# Editing an antibody Fv against a BrnT family toxin

The target is a BrnT family toxin from the Rhizobium/Agrobacterium group, possibly one domain of the full protein.

Target sequence: MKITFDETKRAKTLRERQLDMAHLTIDFFEHATVFEARDDRFMAIGEFDGLAVTVIFKFLGTEAISVISFRRASRKERTWI

Its site includes a strand running from T33 to R38, the loop at D39 and D40, strand residues F42, M43 and F59, and W80 in a helix.

Starting Fv: VH: EVQLVESGGGLVQPGGSLRLSCAASGLIFSEYAMRWVRQAPGKGLEWVSLISSGGSAFYADSVKGRFIISRHNSKNILYLQMNSLRAEDTAVYFCARFDFETMKWVWGQGTAVTVSA VL: DIQLTQSPSFLSASVGDRVTITCRASQGVPLPLAWYQQKPGRAPKLLIYAASTLQSGVPSRFSGSGSGTVFTLTISSLQPEDFATYYCQQYSKIRITFGQGTKLEIK

Predicted structure:
Amino acid sequence: MKITFDETKRAKTLRERQLDMAHLTIDFFEHATVFEARDDRFMAIGEFDGLAVTVIFKFLGTEAISVISFRRASRKERTWI
Amino acid sequence: EVQLVESGGGLVQPGGSLRLSCAASGLIFSEYAMRWVRQAPGKGLEWVSLISSGGSAFYADSVKGRFIISRHNSKNILYLQMNSLRAEDTAVYFCARFDFETMKWVWGQGTAVTVSA
Amino acid sequence: DIQLTQSPSFLSASVGDRVTITCRASQGVPLPLAWYQQKPGRAPKLLIYAASTLQSGVPSRFSGSGSGTVFTLTISSLQPEDFATYYCQQYSKIRITFGQGTKLEIK
């Protein structure tokens, strides 16, 4: 499985939130709690570098995903780790 | 109230094909992923397939390559095209929907498929 | 895939008994765990979702608890209508899985 993202959004997320989409790994997604969400999106909630985080993503066929958003998990979302 | 109603089950010979339908009401169907789950006679529940709201499909290994999940969002219908049917596919087939906002599941009543010579 | 193992597989009990059914997961499942009741010839009926939240219309004698890898369904005072098979289901992954079931017989 390949992890993809928009480079402009990666740079903005790293600058504003100190979270780098390029550092997300398959291991993160394998250990995360994953829900289907609206508008063909999925949420992965898990631990990244000791932080509770939420990743919003889409599937690109059967072999890749596109990371759309990478942020700290909300208080409610932390209960799903 | 969300309601899911399956149809299209029946008796079919091994190697045959059958298409199941699930009519959905009481929801904005296009916003949700949908699933098929089956239960063989006297056995437990087995996930079969998921289709995302945008049409990405996922399958259990036991049906991959033989079954095709699809959806028609404007008609609020979920489909399961079952090809190359085997005796082990004999089961009641349920459609199901998860809502991530409420964390709740809704199930249909099921449609029976019998694969027998 | 997350494997769910229920214990016991079969349980015989009397009306009024307190009954506990356990679901063990092969890896952690924090909240996305559900319990179902299924009677012969019928669809599964949702009892508990999010590990411990009672579905509307389900009697308060049913309760769920647990986190991580171990979850329980409890019936505080067994009634004759509680004869059924009970299943746990995890939905913390896209590939949802179910326990093998616990058949509850009423003496």

Binder residues are marked heavy or light and numbered sequentially along each chain; unmarked residues are the target's. Every structure and binding outcome here is computed, with nothing measured. Each step is compared with the baseline, the best design up to that point.

## Light P32→V

This edit is predicted to boost binding. In CDR-L1, proline packs against F35, while valine reaches both F35 and W80. Light A50 also meets W80, and heavy Y32 gains a hydrogen bond to R38. A small branched hydrocarbon seems to suit these aromatic rings, and valine joins the baseline.

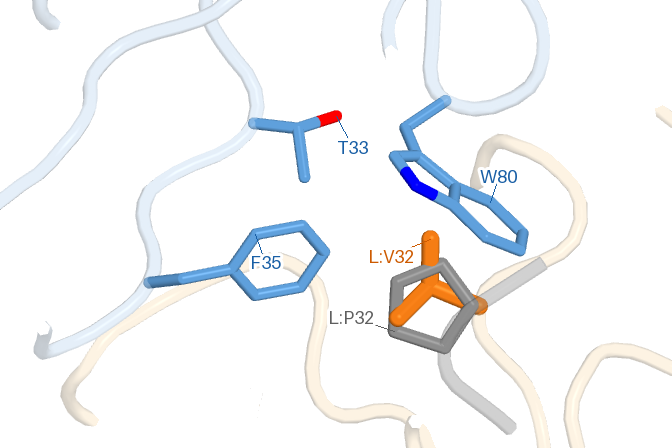
Light P32→V beside T33, F35 and W80, with the old side chain gray, the new one orange and target residues blue. Only one of the repeated predictions is pictured each time, with dashes for its possible hydrogen bonds; some don't hold up in repeat predictions, and the text doesn't count them.

## Heavy G54→K

The lysine variant is a poorer predicted binder. This CDR-H2 position keeps its backbone hydrogen bond to D40, and lysine adds packing there but no salt bridge. The contacts don't explain the loss, though the loop may need glycine's flexibility. Glycine stays.

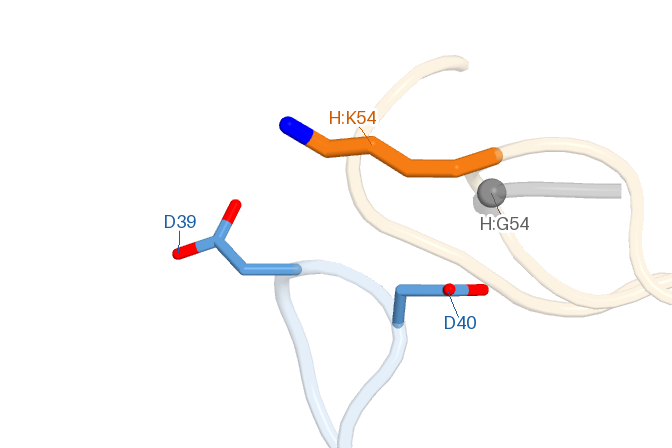
Heavy G54→K with D39 and D40.

## Heavy R35→L

Leucine here brings a large predicted loss. The CDR-H1 arginine forms a salt bridge with E36, whereas leucine has no stable target contact. Heavy A33 and heavy S53 pick up hydrogen bonds to E36, but heavy F98 loses touch with it, and heavy Y32 loses its bond to R38. Neutral partners apparently cannot replace arginine beside this carboxylate, and the edit is dropped.

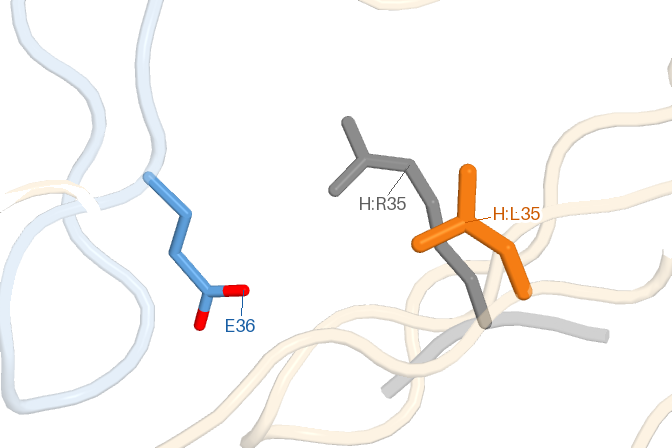
Heavy R35→L with E36.

## Light I94→L

This swap is expected to help. Isoleucine in CDR-L3 sits against V34, F42 and F59; leucine keeps them and adds F35. Moving the branch one carbon outward probably fits this hydrophobic patch better. The gain comes despite the loss of heavy Y32's hydrogen bond to R38, and leucine is carried forward.

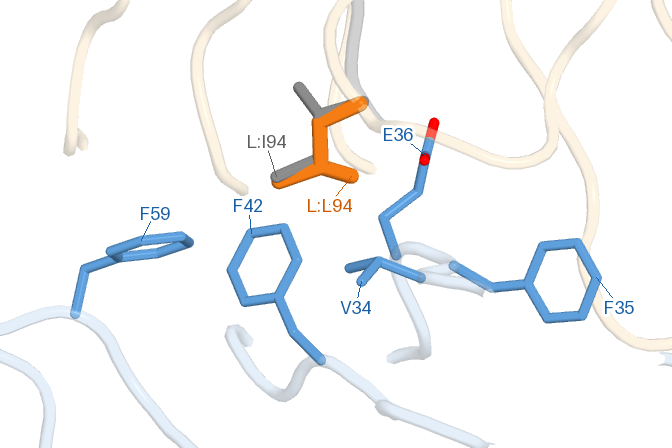
Light I94→L among V34, F35, E36, F42 and F59.

## Heavy A33→K

The result is expected to be a much weaker binder. Alanine in CDR-H1 rests against E36. Lysine touches E36 and F42 without forming a salt bridge. Around it, heavy S52 loses F42, and heavy F100 trades F35 and M43 for R38. That reshuffling suggests too little room for a long side chain, so alanine remains.

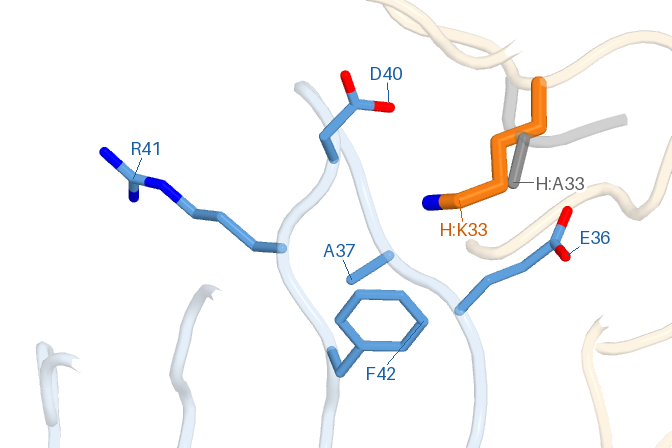
Heavy A33→K near E36, A37, D40, R41 and F42.

## Heavy F98→I

Isoleucine is predicted to diminish binding. The CDR-H3 phenylalanine lies against F35 and E36, while its replacement only grazes E36. Heavy F100 picks up E36, but heavy E31 loses its packing on R38 and its backbone hydrogen bond with D39. The ring's reach likely matters, and the baseline keeps it.

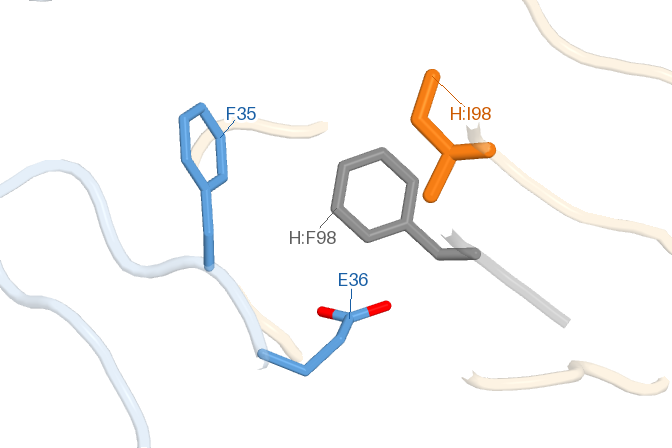
Heavy F98→I with F35 and E36.

## Heavy R35→K + light L94→M

Together these make a far poorer predicted binder. Lysine preserves the salt bridge to E36, and methionine holds F42 and F59 but loses V34 and F35. The contacts of heavy F98 with E36 and heavy E31 with D39 also go. Either edit could be responsible, but keeping the charge pair is not enough to protect this combination. Neither is retained.

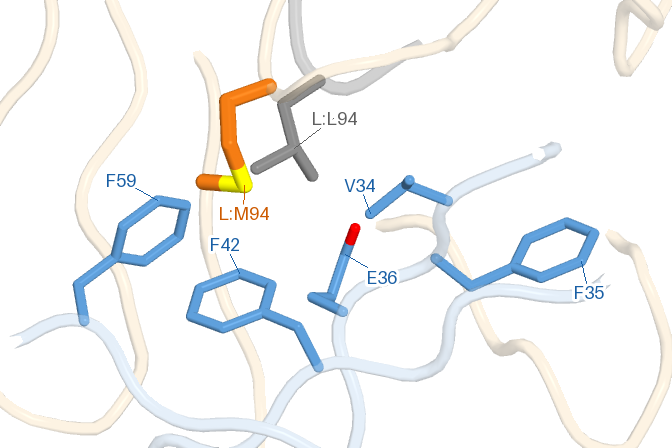
Light L94→M among V34, F35, E36, F42 and F59.

## Light V32→I + light Y91→I

This pair is expected to hurt badly. In the baseline, light V32 contacts F35 and W80, and light Y91 in CDR-L3 just brushes V34 and F35. The variant cannot be placed reliably on the target, so there are no new contacts to interpret or to separate the edits. Both are discarded.

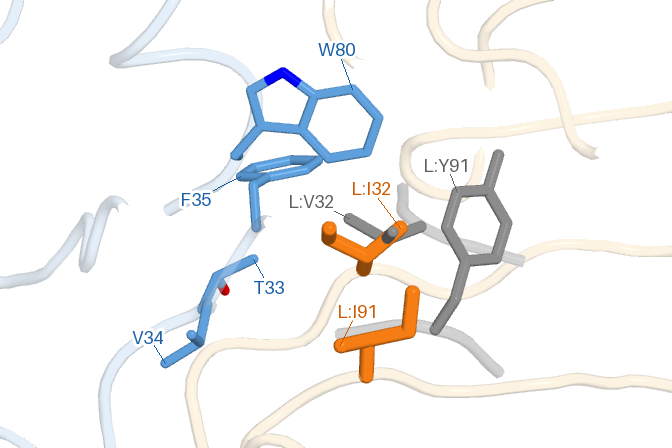
Light V32→I + light Y91→I near T33, V34, F35 and W80.

## Light P30→M

Methionine gives a predicted loss. Proline in CDR-L1 lies against W80 and I81, but the longer chain keeps only I81. Losing the tryptophan contact is a plausible cause, and proline stays.

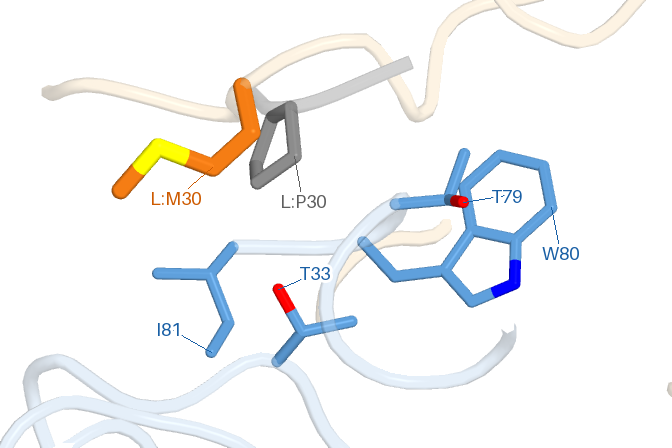
Light P30→M with T33, T79, W80 and I81.

## Heavy S52→L

This design is expected to be a weaker binder. The CDR-H2 serine hydrogen-bonds to D40 and touches F42; leucine touches both but has no hydroxyl to offer. Neighboring bonds shift, with heavy S53 switching from the backbone of D40 to that of D39, and heavy E31 losing D39. The acidic loop seems to prefer a small polar partner here, so serine is kept.

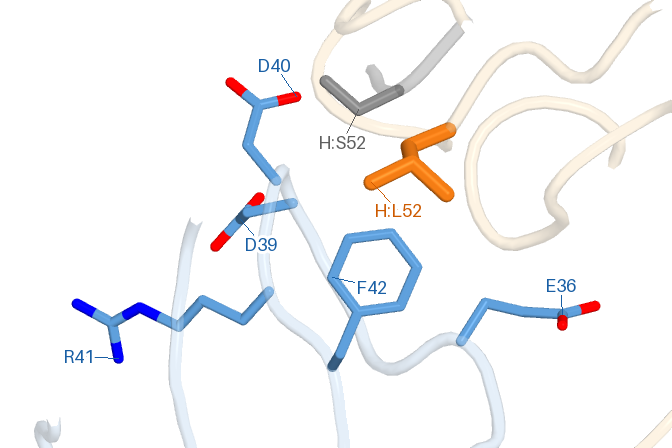
Heavy S52→L near E36, D39, D40, R41 and F42.

## Heavy S56→I + heavy F100→L

The combination is a better predicted binder. In CDR-H2, serine hardly reaches F59, whereas isoleucine packs against F59 and G61. In CDR-H3, leucine keeps phenylalanine's contacts with F35 and M43 and adds A37 and W80. Heavy F58 gains T62 and light P30 gains T33, although light L31 and light A50 lose W80. Broader nonpolar coverage may explain the gain, but neither edit can be credited alone. Both enter the baseline.

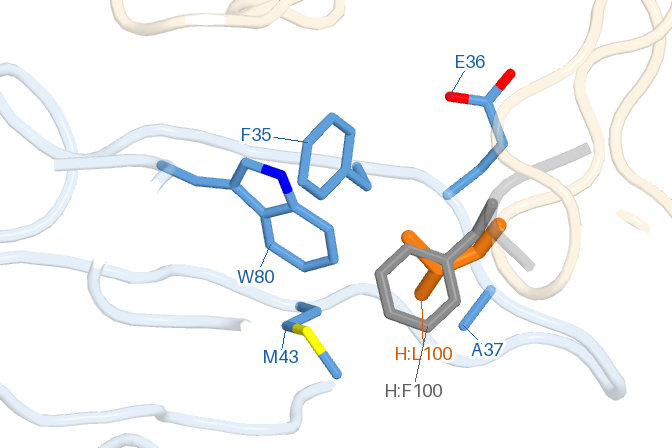
Heavy F100→L among F35, E36, A37, M43 and W80.

## Light L94→D

Aspartate is predicted to diminish binding sharply. Leucine nestles among V34, F35, F42 and F59, while the variant has no dependable pose. Burying a short, charged side chain in that patch would probably be costly. Leucine remains.

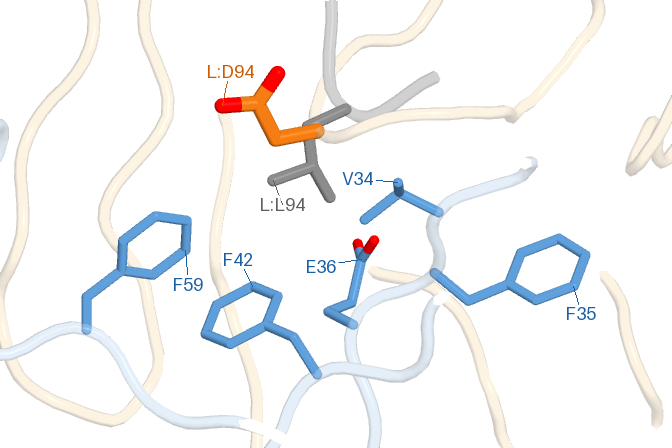
Light L94→D, laid onto the earlier design's pose, with V34, F35, E36, F42 and F59.

## Light P30→S

Predicted binding is about unchanged. Proline now packs against T33, W80 and I81. Serine keeps W80 and hydrogen-bonds to the backbone of T79, W80 and I81. Light L31 and light A50 regain W80 as heavy L100 loses it. Polar bonds seem to offset the lost packing, and unlike methionine, serine stays on the tryptophan. The baseline keeps proline.

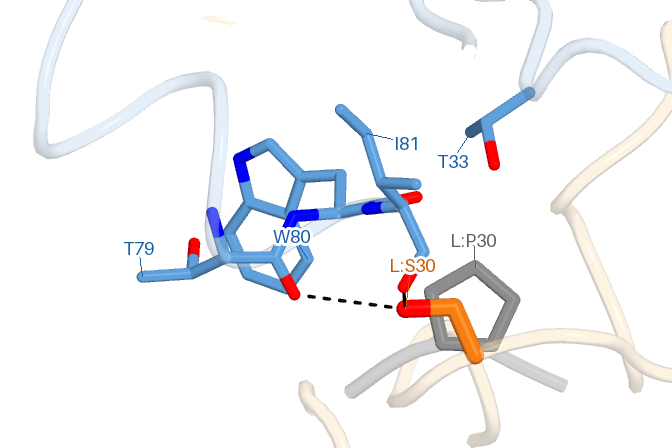
Light P30→S with T33, T79, W80 and I81.

## Heavy M103→L

This edit is expected to make little difference. The CDR-H3 methionine contacts F35 and W80, and leucine only W80. With several other residues covering F35, that contact may be dispensable. The edit is not adopted.

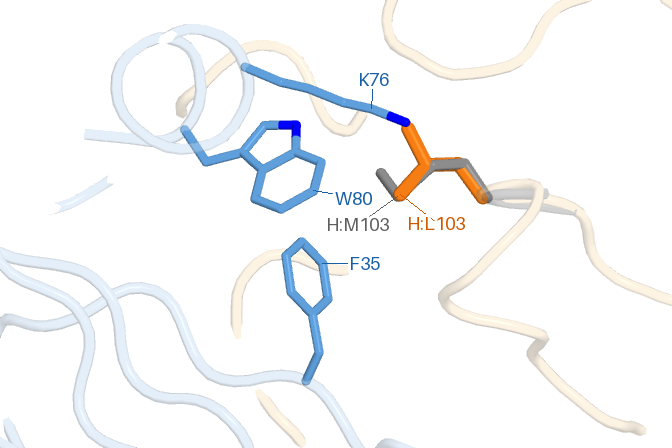
Heavy M103→L near F35, K76 and W80.

## Heavy E101→L

The prediction is essentially level. Glutamate in CDR-H3 forms a salt bridge with R38, and leucine packs against that arginine instead. Packing may compensate for the lost bridge, especially as heavy E31 also pairs with R38 in the baseline. Glutamate stays.

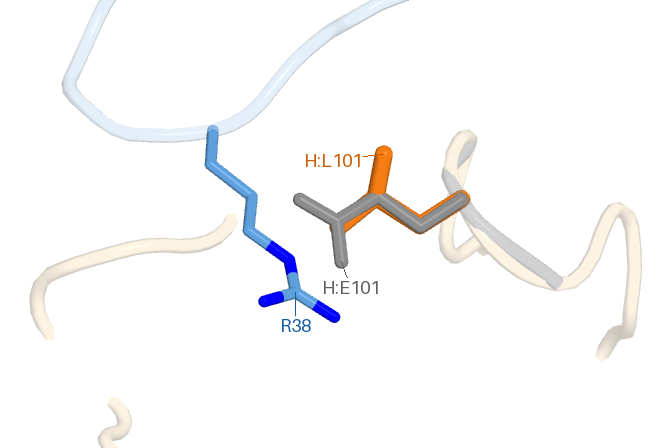
Heavy E101→L with R38.

## Heavy I56→K + light L94→G

These edits produce a large predicted loss. They replace the isoleucine against F59 and G61 with a charged residue and remove the side chain that meets V34, F35, F42 and F59. No trustworthy pose emerges. Stripping nonpolar cover from around F59 is a reasonable explanation, though the edits cannot be judged separately. Neither is kept.

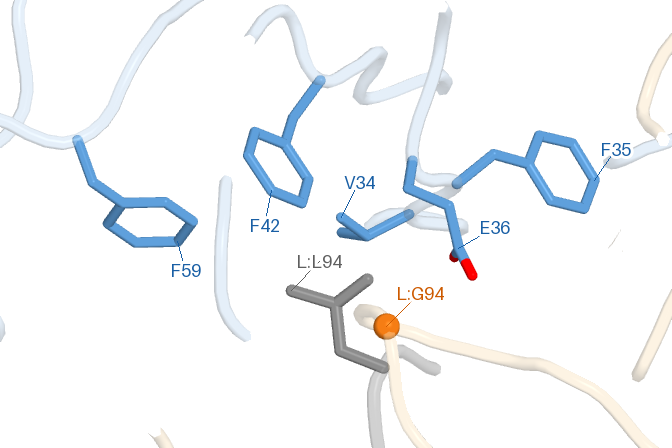
Light L94→G, laid onto the earlier design's pose, with V34, F35, E36, F42 and F59.

## The best design

The best design carries light P32→V + light I94→L + heavy S56→I + heavy F100→L. It is a far better predicted binder than the starting Fv, with a confidently modelled interface.

Final Fv: VH: EVQLVESGGGLVQPGGSLRLSCAASGLIFSEYAMRWVRQAPGKGLEWVSLISSGGIAFYADSVKGRFIISRHNSKNILYLQMNSLRAEDTAVYFCARFDLETMKWVWGQGTAVTVSA VL: DIQLTQSPSFLSASVGDRVTITCRASQGVPLVLAWYQQKPGRAPKLLIYAASTLQSGVPSRFSGSGSGTVFTLTISSLQPEDFATYYCQQYSKLRITFGQGTKLEIK

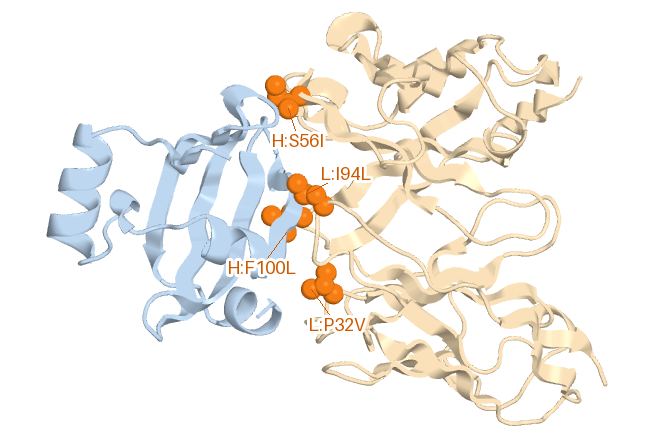
The final complex, with the target pale blue, the binder pale orange and side chains that differ from the start as orange spheres.

## What this target wants

The predictions favor well-fitted nonpolar side chains over the target's aromatic surface: leucine at light 94 among V34, F35, F42 and F59, valine at light 32 against F35 and W80, and phenylalanine at heavy 98. Heavy I56 and heavy L100 are favored as a pair.

On the acidic side, they favor arginine at heavy 35 for E36, a small alanine at heavy 33, and serine at heavy 52 with glycine at heavy 54 for the D40 loop. There is more latitude at light 30 (proline or serine, though not methionine), and heavy 101 and heavy 103 each tolerate leucine.

The predictions argue against aspartate at light 94, leucine in place of heavy R35 or heavy S52, and lysine at heavy 33 or heavy 54, where a nearby target acid does not yield a salt bridge.